Client: The target is a gammaproteobacterial thioesterase, and the site spans an exposed strand and neighbouring helices and loops. I have a 67-residue minibinder.

Target: MMLTEEQLTEFASNFVKVIPHCLHLNMSLIKAGRDGIELEMPYDDRLVGNPETGVIHSGAITTLMDSCCGLAVFTRMEQLEACPTLDLRIDHMKTAEPGKAVRAFAEAYHITRSMVFTRGVVYQESRDKPVAHAVGTFMRVGRNSMKSMQEHFQ

Starting binder: DDDDFPYRVRIRMVEDPDDGKLYIVLTLEKRDENGEIKRVEFTIPYYLAEYLDYIIYLLVYYFENNN

Backbone model:
């Protein structure tokens, strides 16, 4: 039995409040559903990579995408389990417009015994005008905590 | 050019076979003004994952200042 959308929403909302880089970037959950996860990162002067233009640094965009794809994994699961990033490739296509929030949407499009496959987009106005695209693979380590994951890979 | 030469960022988790510890491998790849592929790769201990946004910023800055 898959996690309900209510369970997904609760988990994803707590995730962005607990994970340090999500908290540092003030990510918030816009929507968690069967179709995917949508996050928002507000514009903040702390994120500026180029002070002359106000353009935010690509590291923030990458972190937003990784977090969003990682959360999207749980849309295909029956229980919460640690699913670390195995391989995530992000194509940055253009800079984000200064002074505006940035959104990410990600979906899990395939799941196997050991992996979940995701894709995502970072955008401001519309998903048809992407700031970045990503394709990622997440490893299904097992049910429960990050400690179990470390013991698995150590 | 106005497109800022698209960047590809790759994040991989790898286990070092020699010490058994987990690392994050960050790769930045872009085309330079001559169309050639430039690539930089950093290997980071897994416990620094919370600083990925800053690490990627520095990697991109490094590329921009070595072109």
């Amino acid at each position: 039995m898959m996690l309900t959308e209510e369970q997904l929403t609760e988990f994803a909302s707590n995730f962005v409040k607990v994970i340090p880089h999500c908290l540092h970037l003030n990510m918030s959950l816009i929507k968690a559903g069967r179709d995917g996860i949508e996050l928002e990162m507000p514009y903040d002067d702390r994120l500026v990579g180029n002070p002359e233009t106000g353009v935010i640094h690509s590291g923030a965009i990458t972190t937003l995408m990784d977090s969003c794809c990682g959360l999207a994994v749980f849309t295909r699961m029956e229980q919460l389990e640690a699913c670390p990033t195995l391989d995530l490739r992000i194509d940055h296509m253009k800079t984000a417009e200064p002074g505006k929030a940035v959104r990410a949407f990600a979906e899990a499009y395939h799941i196997t015994r050991s992996m979940v496959f995701t894709r995502g987009v970072v955008y401001q106005e519309s998903r048809d005008k992407p700031v970045a695209h990503a394709v990622g693979t997440f490893m299904r380590v097992g049910r429960n905590s990050m400690k179990s994951m470390q013991e698995h890979f150590q | 050019d106005d497109d800022d030469f698209p960047y590809r960022v790759r994040i991989r988790m790898v286990e070092d076979p020699d010490d058994g510890k987990l690392y994050i491998v960050l790769t930045l790849e872009k085309r330079d003004e001559n169309g050639e592929i430039k690539r930089v790769e950093f290997t980071i201990p897994y416990y620094l994952a919370e600083y990925l946004d800053y690490i990627i910023y520095l990697l991109v800055y490094y590329f921009e200042n070595n072109n």

How do they fit together?

Consultant: All structures and binding effects here are computed, not measured. The binder's first strand pairs with the target's strand from L86 to H92, while its helix lies against target residues including H24, H57 and T62.

Client: What does D3E/I56V do? Binder D3 grazes target M93, and I56 in the helix rests on target G59 and T62.

Consultant: Predicted affinity is essentially unchanged, so the starting design stays. E3 finds no lasting partner and V56 keeps only T62. The pose shifts, and binder Y54 loses target H24.

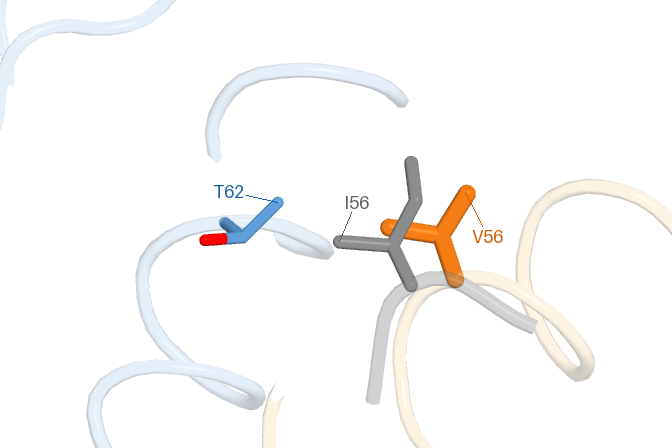
I56V beside target T62, with the old binder overlaid on the new pose; old side chains are gray, new ones orange and target residues blue. In every panel, a dashed line is a polar contact in that particular model; a bond that most other predictions lack is treated as absent in the text.

Client: And P6K? That proline, in the first strand, hardly reaches target H92.

Consultant: Predicted affinity increases greatly, making this the best design so far. K6 forms a backbone hydrogen bond with H92 and lies against target M93 and K94. Proline has no amide hydrogen and constrains the backbone, so removing it probably lets the strand pairing extend.

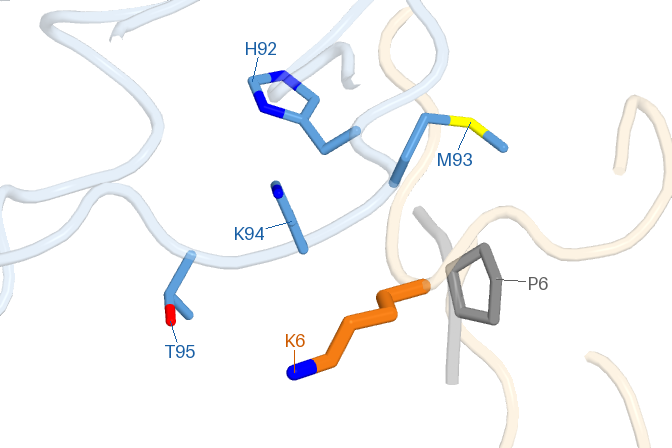
P6K with target H92, M93, K94 and T95.

Client: What about M13L/D53P? Strand residue M13 pairs with target L86 and touches P84 and M149; helix residue D53 meets target H21 and T63.

Consultant: The pair is predicted to be neutral and is not kept. L13 gives up M149, while P53 retains both neighbours, suggesting that an acid is unnecessary there.

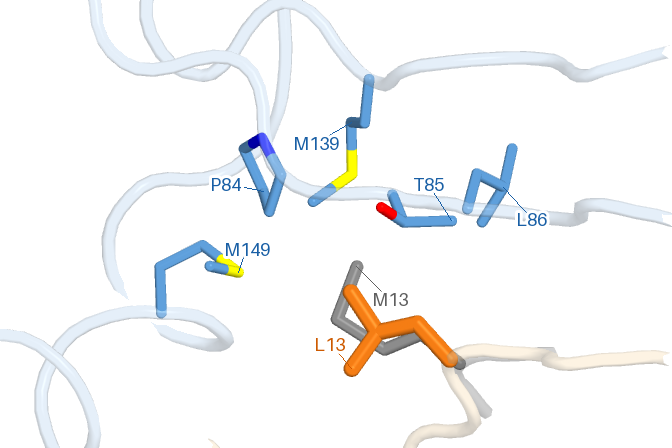
M13L with target P84, T85, L86, M139 and M149.

Client: And M13L alone, replacing that same methionine against target P84, L86 and M149?

Consultant: The predicted effect is neutral, so methionine stays. Leucine holds only L86, backbone bond included, so the longer reach seems dispensable.

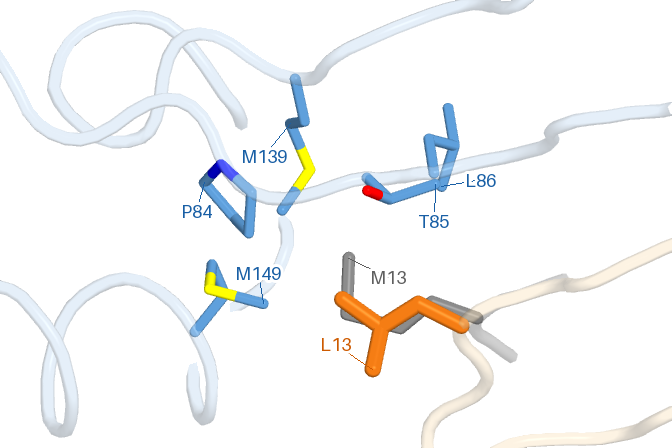
M13L alone, near target P84, L86 and M149.

Client: How does F5Y/R8D fare? Loop residue F5 leans on target D91. Strand residue R8 forms a salt bridge with D91 and lies against target R89, despite their like charges.

Consultant: Predicted affinity decreases sharply, and no reliable pose emerges. An aspartate facing D91 would plausibly turn attraction into repulsion, though this design cannot separate the two replacements.

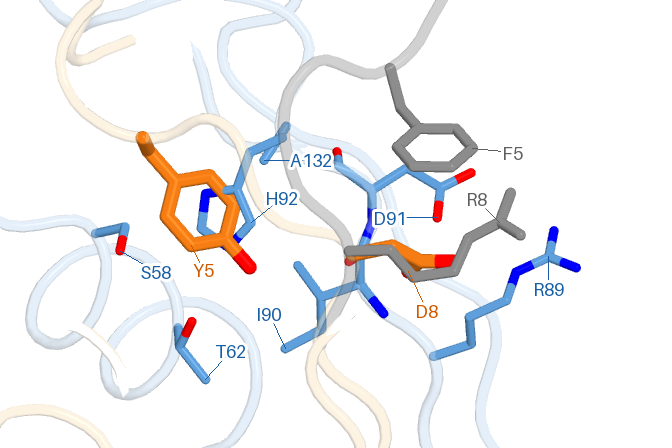
F5Y/R8D overlaid on the earlier pose, near target R89, D91 and H92.

Client: Consider M13I/Y61T. M13 touches target P84, L86 and M149, while helix residue Y61 has no regular partner.

Consultant: The modelled interface deteriorates. I13 keeps only L86, and T61 hydrogen-bonds to target H57. Leucine shed the same contacts without penalty, so isoleucine's branching or the loss of the tyrosine may be responsible.

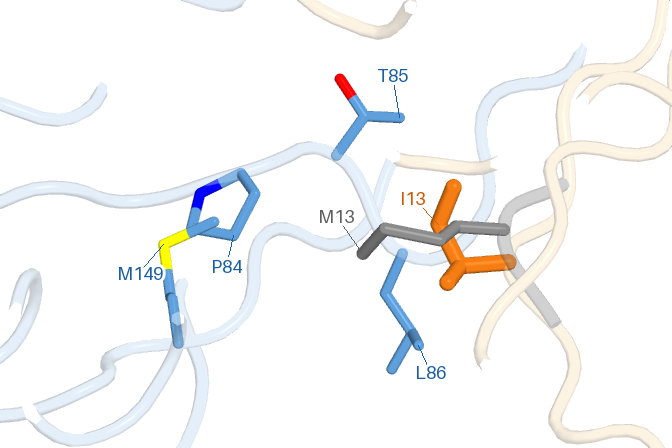
M13I with target P84, T85, L86 and M149.

Client: What happens with R8S/R12V? R8 bridges to target D91, and R12, further along the strand, lies on target D87.

Consultant: The predicted effect is negative. S8 touches D91 without a salt bridge, and V12 only brushes L86 and D87. Both target aspartates lose a positive neighbour, so either replacement could contribute.

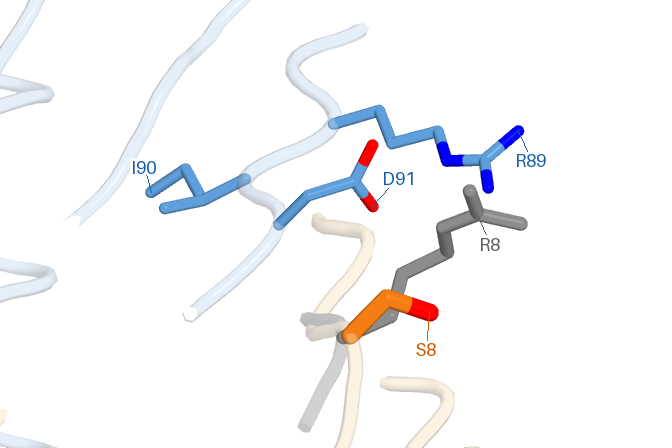
R8S with target R89, I90 and D91.

Client: And L22Q? This leucine in the second strand nestles against target S148, M149 and H152.

Consultant: It is predicted to be deleterious. Q22 makes no persistent contact, and binder M13 also loses P84 and M149. A polar amide probably suits the patch around M149 less than a hydrophobic side chain.

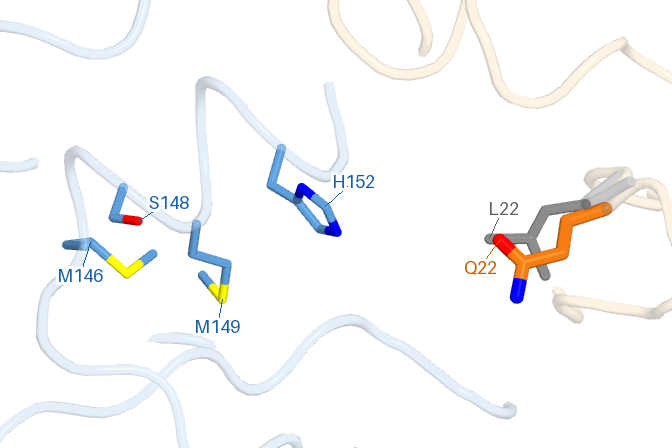
L22Q with target M146, S148, M149 and H152.

Client: What of R8L/E15K? R8 has its salt bridge to target D91, and strand residue E15 touches target M146 and hydrogen-bonds to S148.

Consultant: The predicted effect is strongly negative, with no dependable pose. Leucine cannot form the salt bridge, but the charge reversal at 15 may matter too.

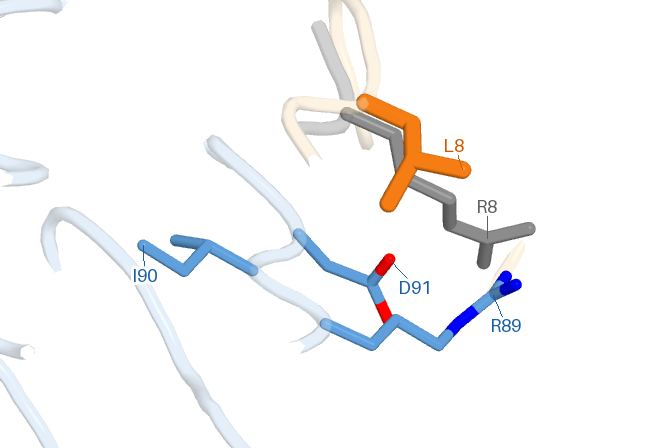
R8L with target R89, I90 and D91.

Client: How about Y57S, in the helix? Binder Y57 sits against target H57.

Consultant: Predicted affinity decreases. Serine still touches H57 and adds a hydrogen bond to the backbone of target G59, which apparently does not make up for the ring's broad surface.

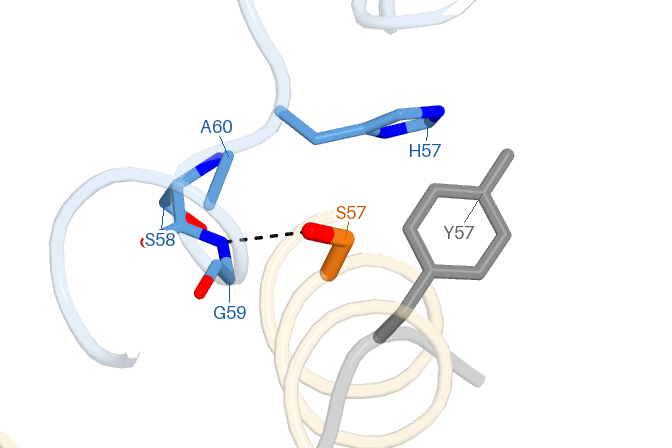
Y57S with target H57, S58, G59 and A60.

Client: And E64A, where the helix glutamate has no consistent partner?

Consultant: It is predicted to be neutral and is not adopted. Alanine finds no partner either, as suits a peripheral position.

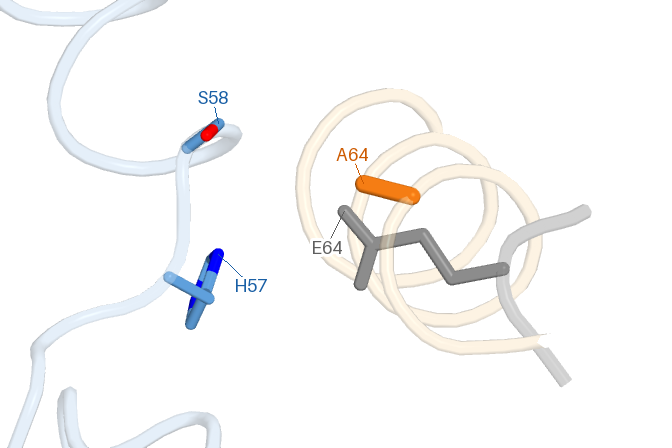
E64A near target H57 and S58.

Client: What does F5W/D53P do? F5 rests on target D91, and D53 on target H21 and T63.

Consultant: The modelled interface improves, giving a new best design so far. W5 stays on D91 and P53 keeps H21, while binder L22 gains target F153 and Y54 gains H21. The larger ring may help, as may removing an acid near target D66. D53P was neutral alongside M13L, but neither replacement is isolated.

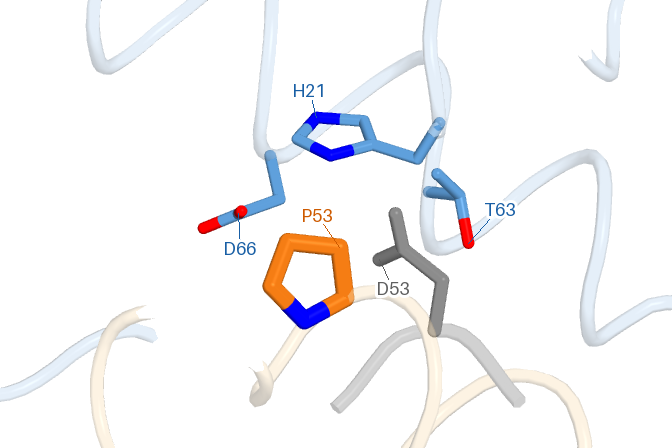
D53P with target H21, T63 and D66.

Client: Then Y7L/M13L? Strand residue Y7 pairs with and lies on target H92; M13 pairs with target L86 and touches M149.

Consultant: The predicted effect is positive, and both replacements carry forward. Both backbone pairings persist, L7 still covers H92, and L13 trades M149 for F153. Leucine may fit well against that aromatic ring, but M13L was neutral earlier, so the gain could come from Y7L or the combination.

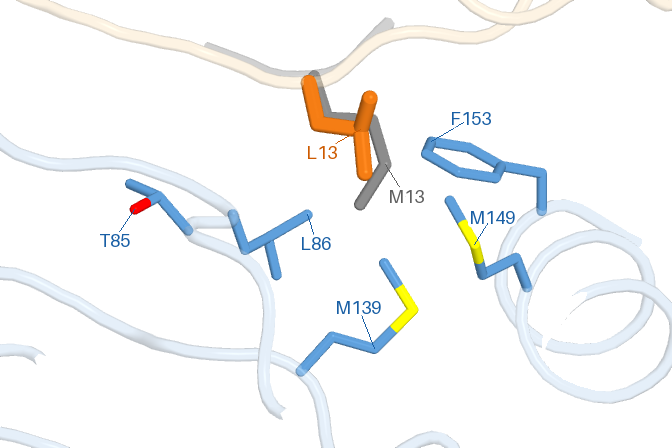
M13L with target T85, L86, M139, M149 and F153.

Client: And L7Y/L13W? L7 lies on target H92, and L13 against target L86 and F153.

Consultant: Predicted affinity decreases steeply. Y7 keeps the H92 contacts. W13 keeps its backbone bond, but its side chain leaves L86 and F153 for T85. Since earlier best designs had Y7, tryptophan's bulk is the likelier cause.

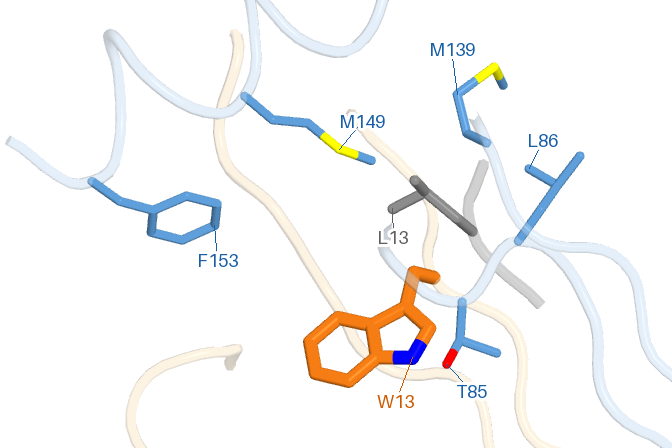
L13W with target T85, L86, M139, M149 and F153.

Client: What about R8D alone? The arginine still lies on target R89 and bridges to D91.

Consultant: It is predicted to be highly deleterious. D8 puts negative charge beside D91, and binder K6 loses its backbone bond to H92. Repulsion probably loosens this end of the pairing, consistent with the predicted decrease in every design that replaces R8.

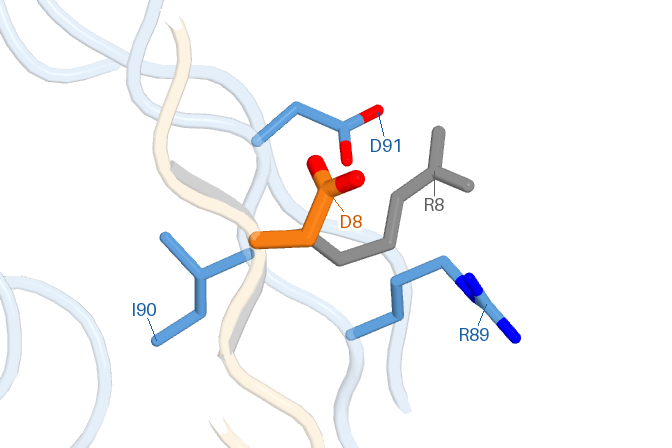
R8D with target R89, I90 and D91.

Client: How does Y57K do? Binder Y57 now covers target H57, G59 and A60, with a backbone hydrogen bond to H57.

Consultant: The modelled interface deteriorates. Lysine touches only H57, and binder V60 loses that histidine. Neither serine nor lysine seems able to stand in for a flat ring on this surface.

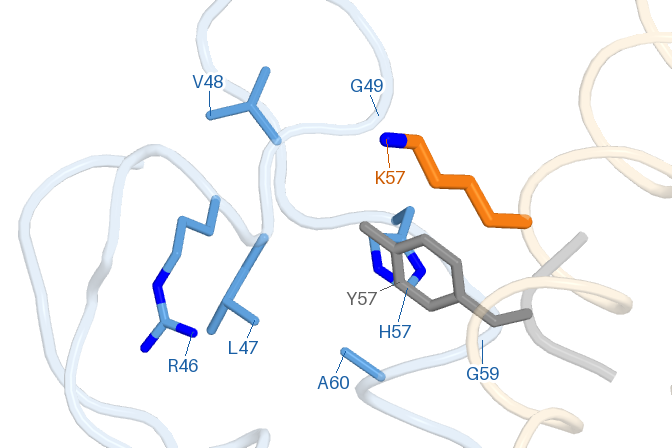
Y57K with target residues including H57, G59 and A60.

Client: And Y61K/N65L in the helix? Y61 now touches target G49 and H57, with a backbone hydrogen bond to H57; N65 has no stable contact.

Consultant: Predicted affinity holds about level, and the best design so far stands. K61 keeps touching H57 and L65 picks up G49, perhaps offsetting the lost ring.

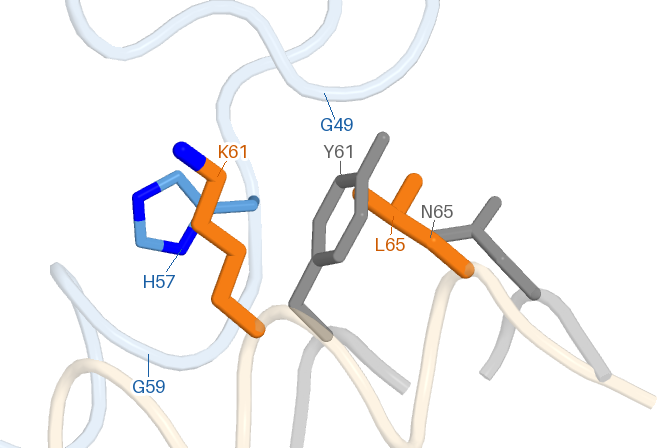
Y61K/N65L with target G49, H57 and G59.

Client: What of P53F/Y61K? P53 rests on target H21, and Y61 on target G49 and H57.

Consultant: The predicted effect is severely negative, and the binder has no trustworthy pose. Y61K was tolerated with N65L, so I suspect phenylalanine crowds the space near H21, though it is not isolated.

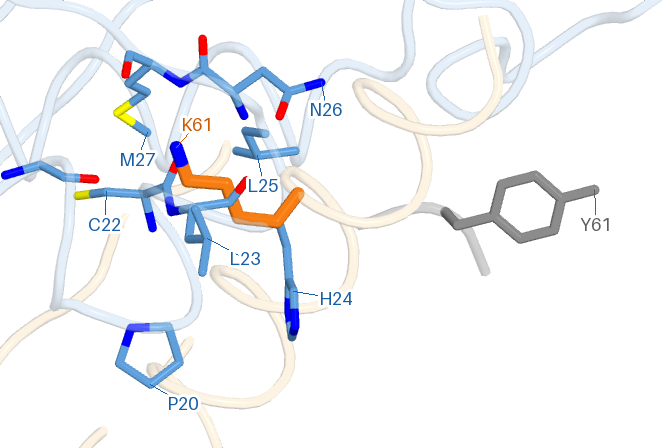
Y61K overlaid on the earlier pose, with target residues including P20, C22 and H24.

Client: And L7E/E15I? L7 pairs with and covers target H92, and E15 touches target F153.

Consultant: Predicted affinity decreases greatly. E7 keeps H92 and hydrogen-bonds to target S58, while I15 touches Q150 and F153. These contacts do not explain the drop; partly burying a charge at 7 is one possibility.

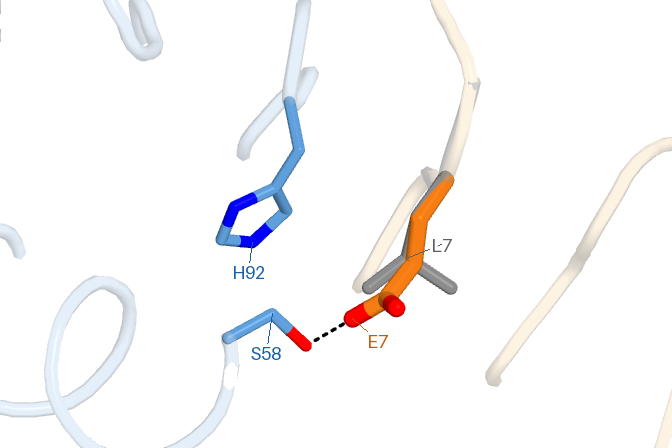
L7E with target S58 and H92.

Client: Which design is best overall?

Consultant: The one carrying F5W/P6K/Y7L/M13L/D53P, with a confidently modelled interface and far higher predicted affinity than the start.

Its sequence: DDDDWKLRVRIRLVEDPDDGKLYIVLTLEKRDENGEIKRVEFTIPYYLAEYLPYIIYLLVYYFENNN

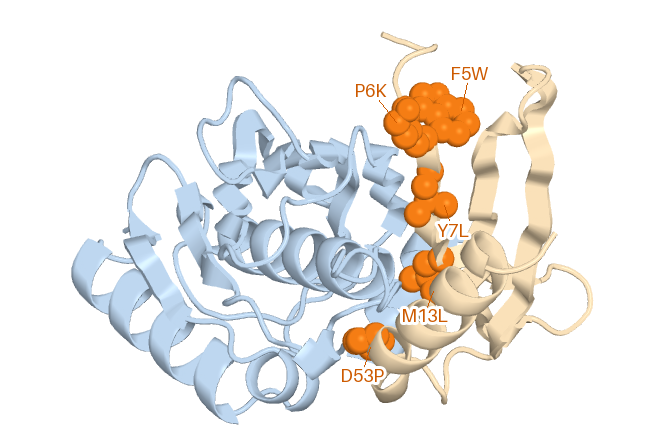
The final complex, with the target pale blue, the binder pale orange and side chains that differ from the start as orange spheres.

Client: What does this target want from a binder?

Consultant: The predictions favor a strand spanning binder positions 6 to 13, paired with target L86 to H92 and free of proline at 6. They favor arginine at 8 facing target D91, and the best design also keeps R10 and R12 beside target D87. Hydrophobic side chains suit 7, against target H92, and 13 and 22, near target F153; leucine serves at all three.

In the helix, they favor tyrosine at 57 over target H57, G59 and A60, and accept a compact proline at 53, with binder Y54 against target H21 and H24. They argue against aspartate at 8, glutamine at 22, and serine or lysine at 57. Less certainly, because these came with other replacements, they disfavor bulky rings at 13 or 53 and an acid at 7.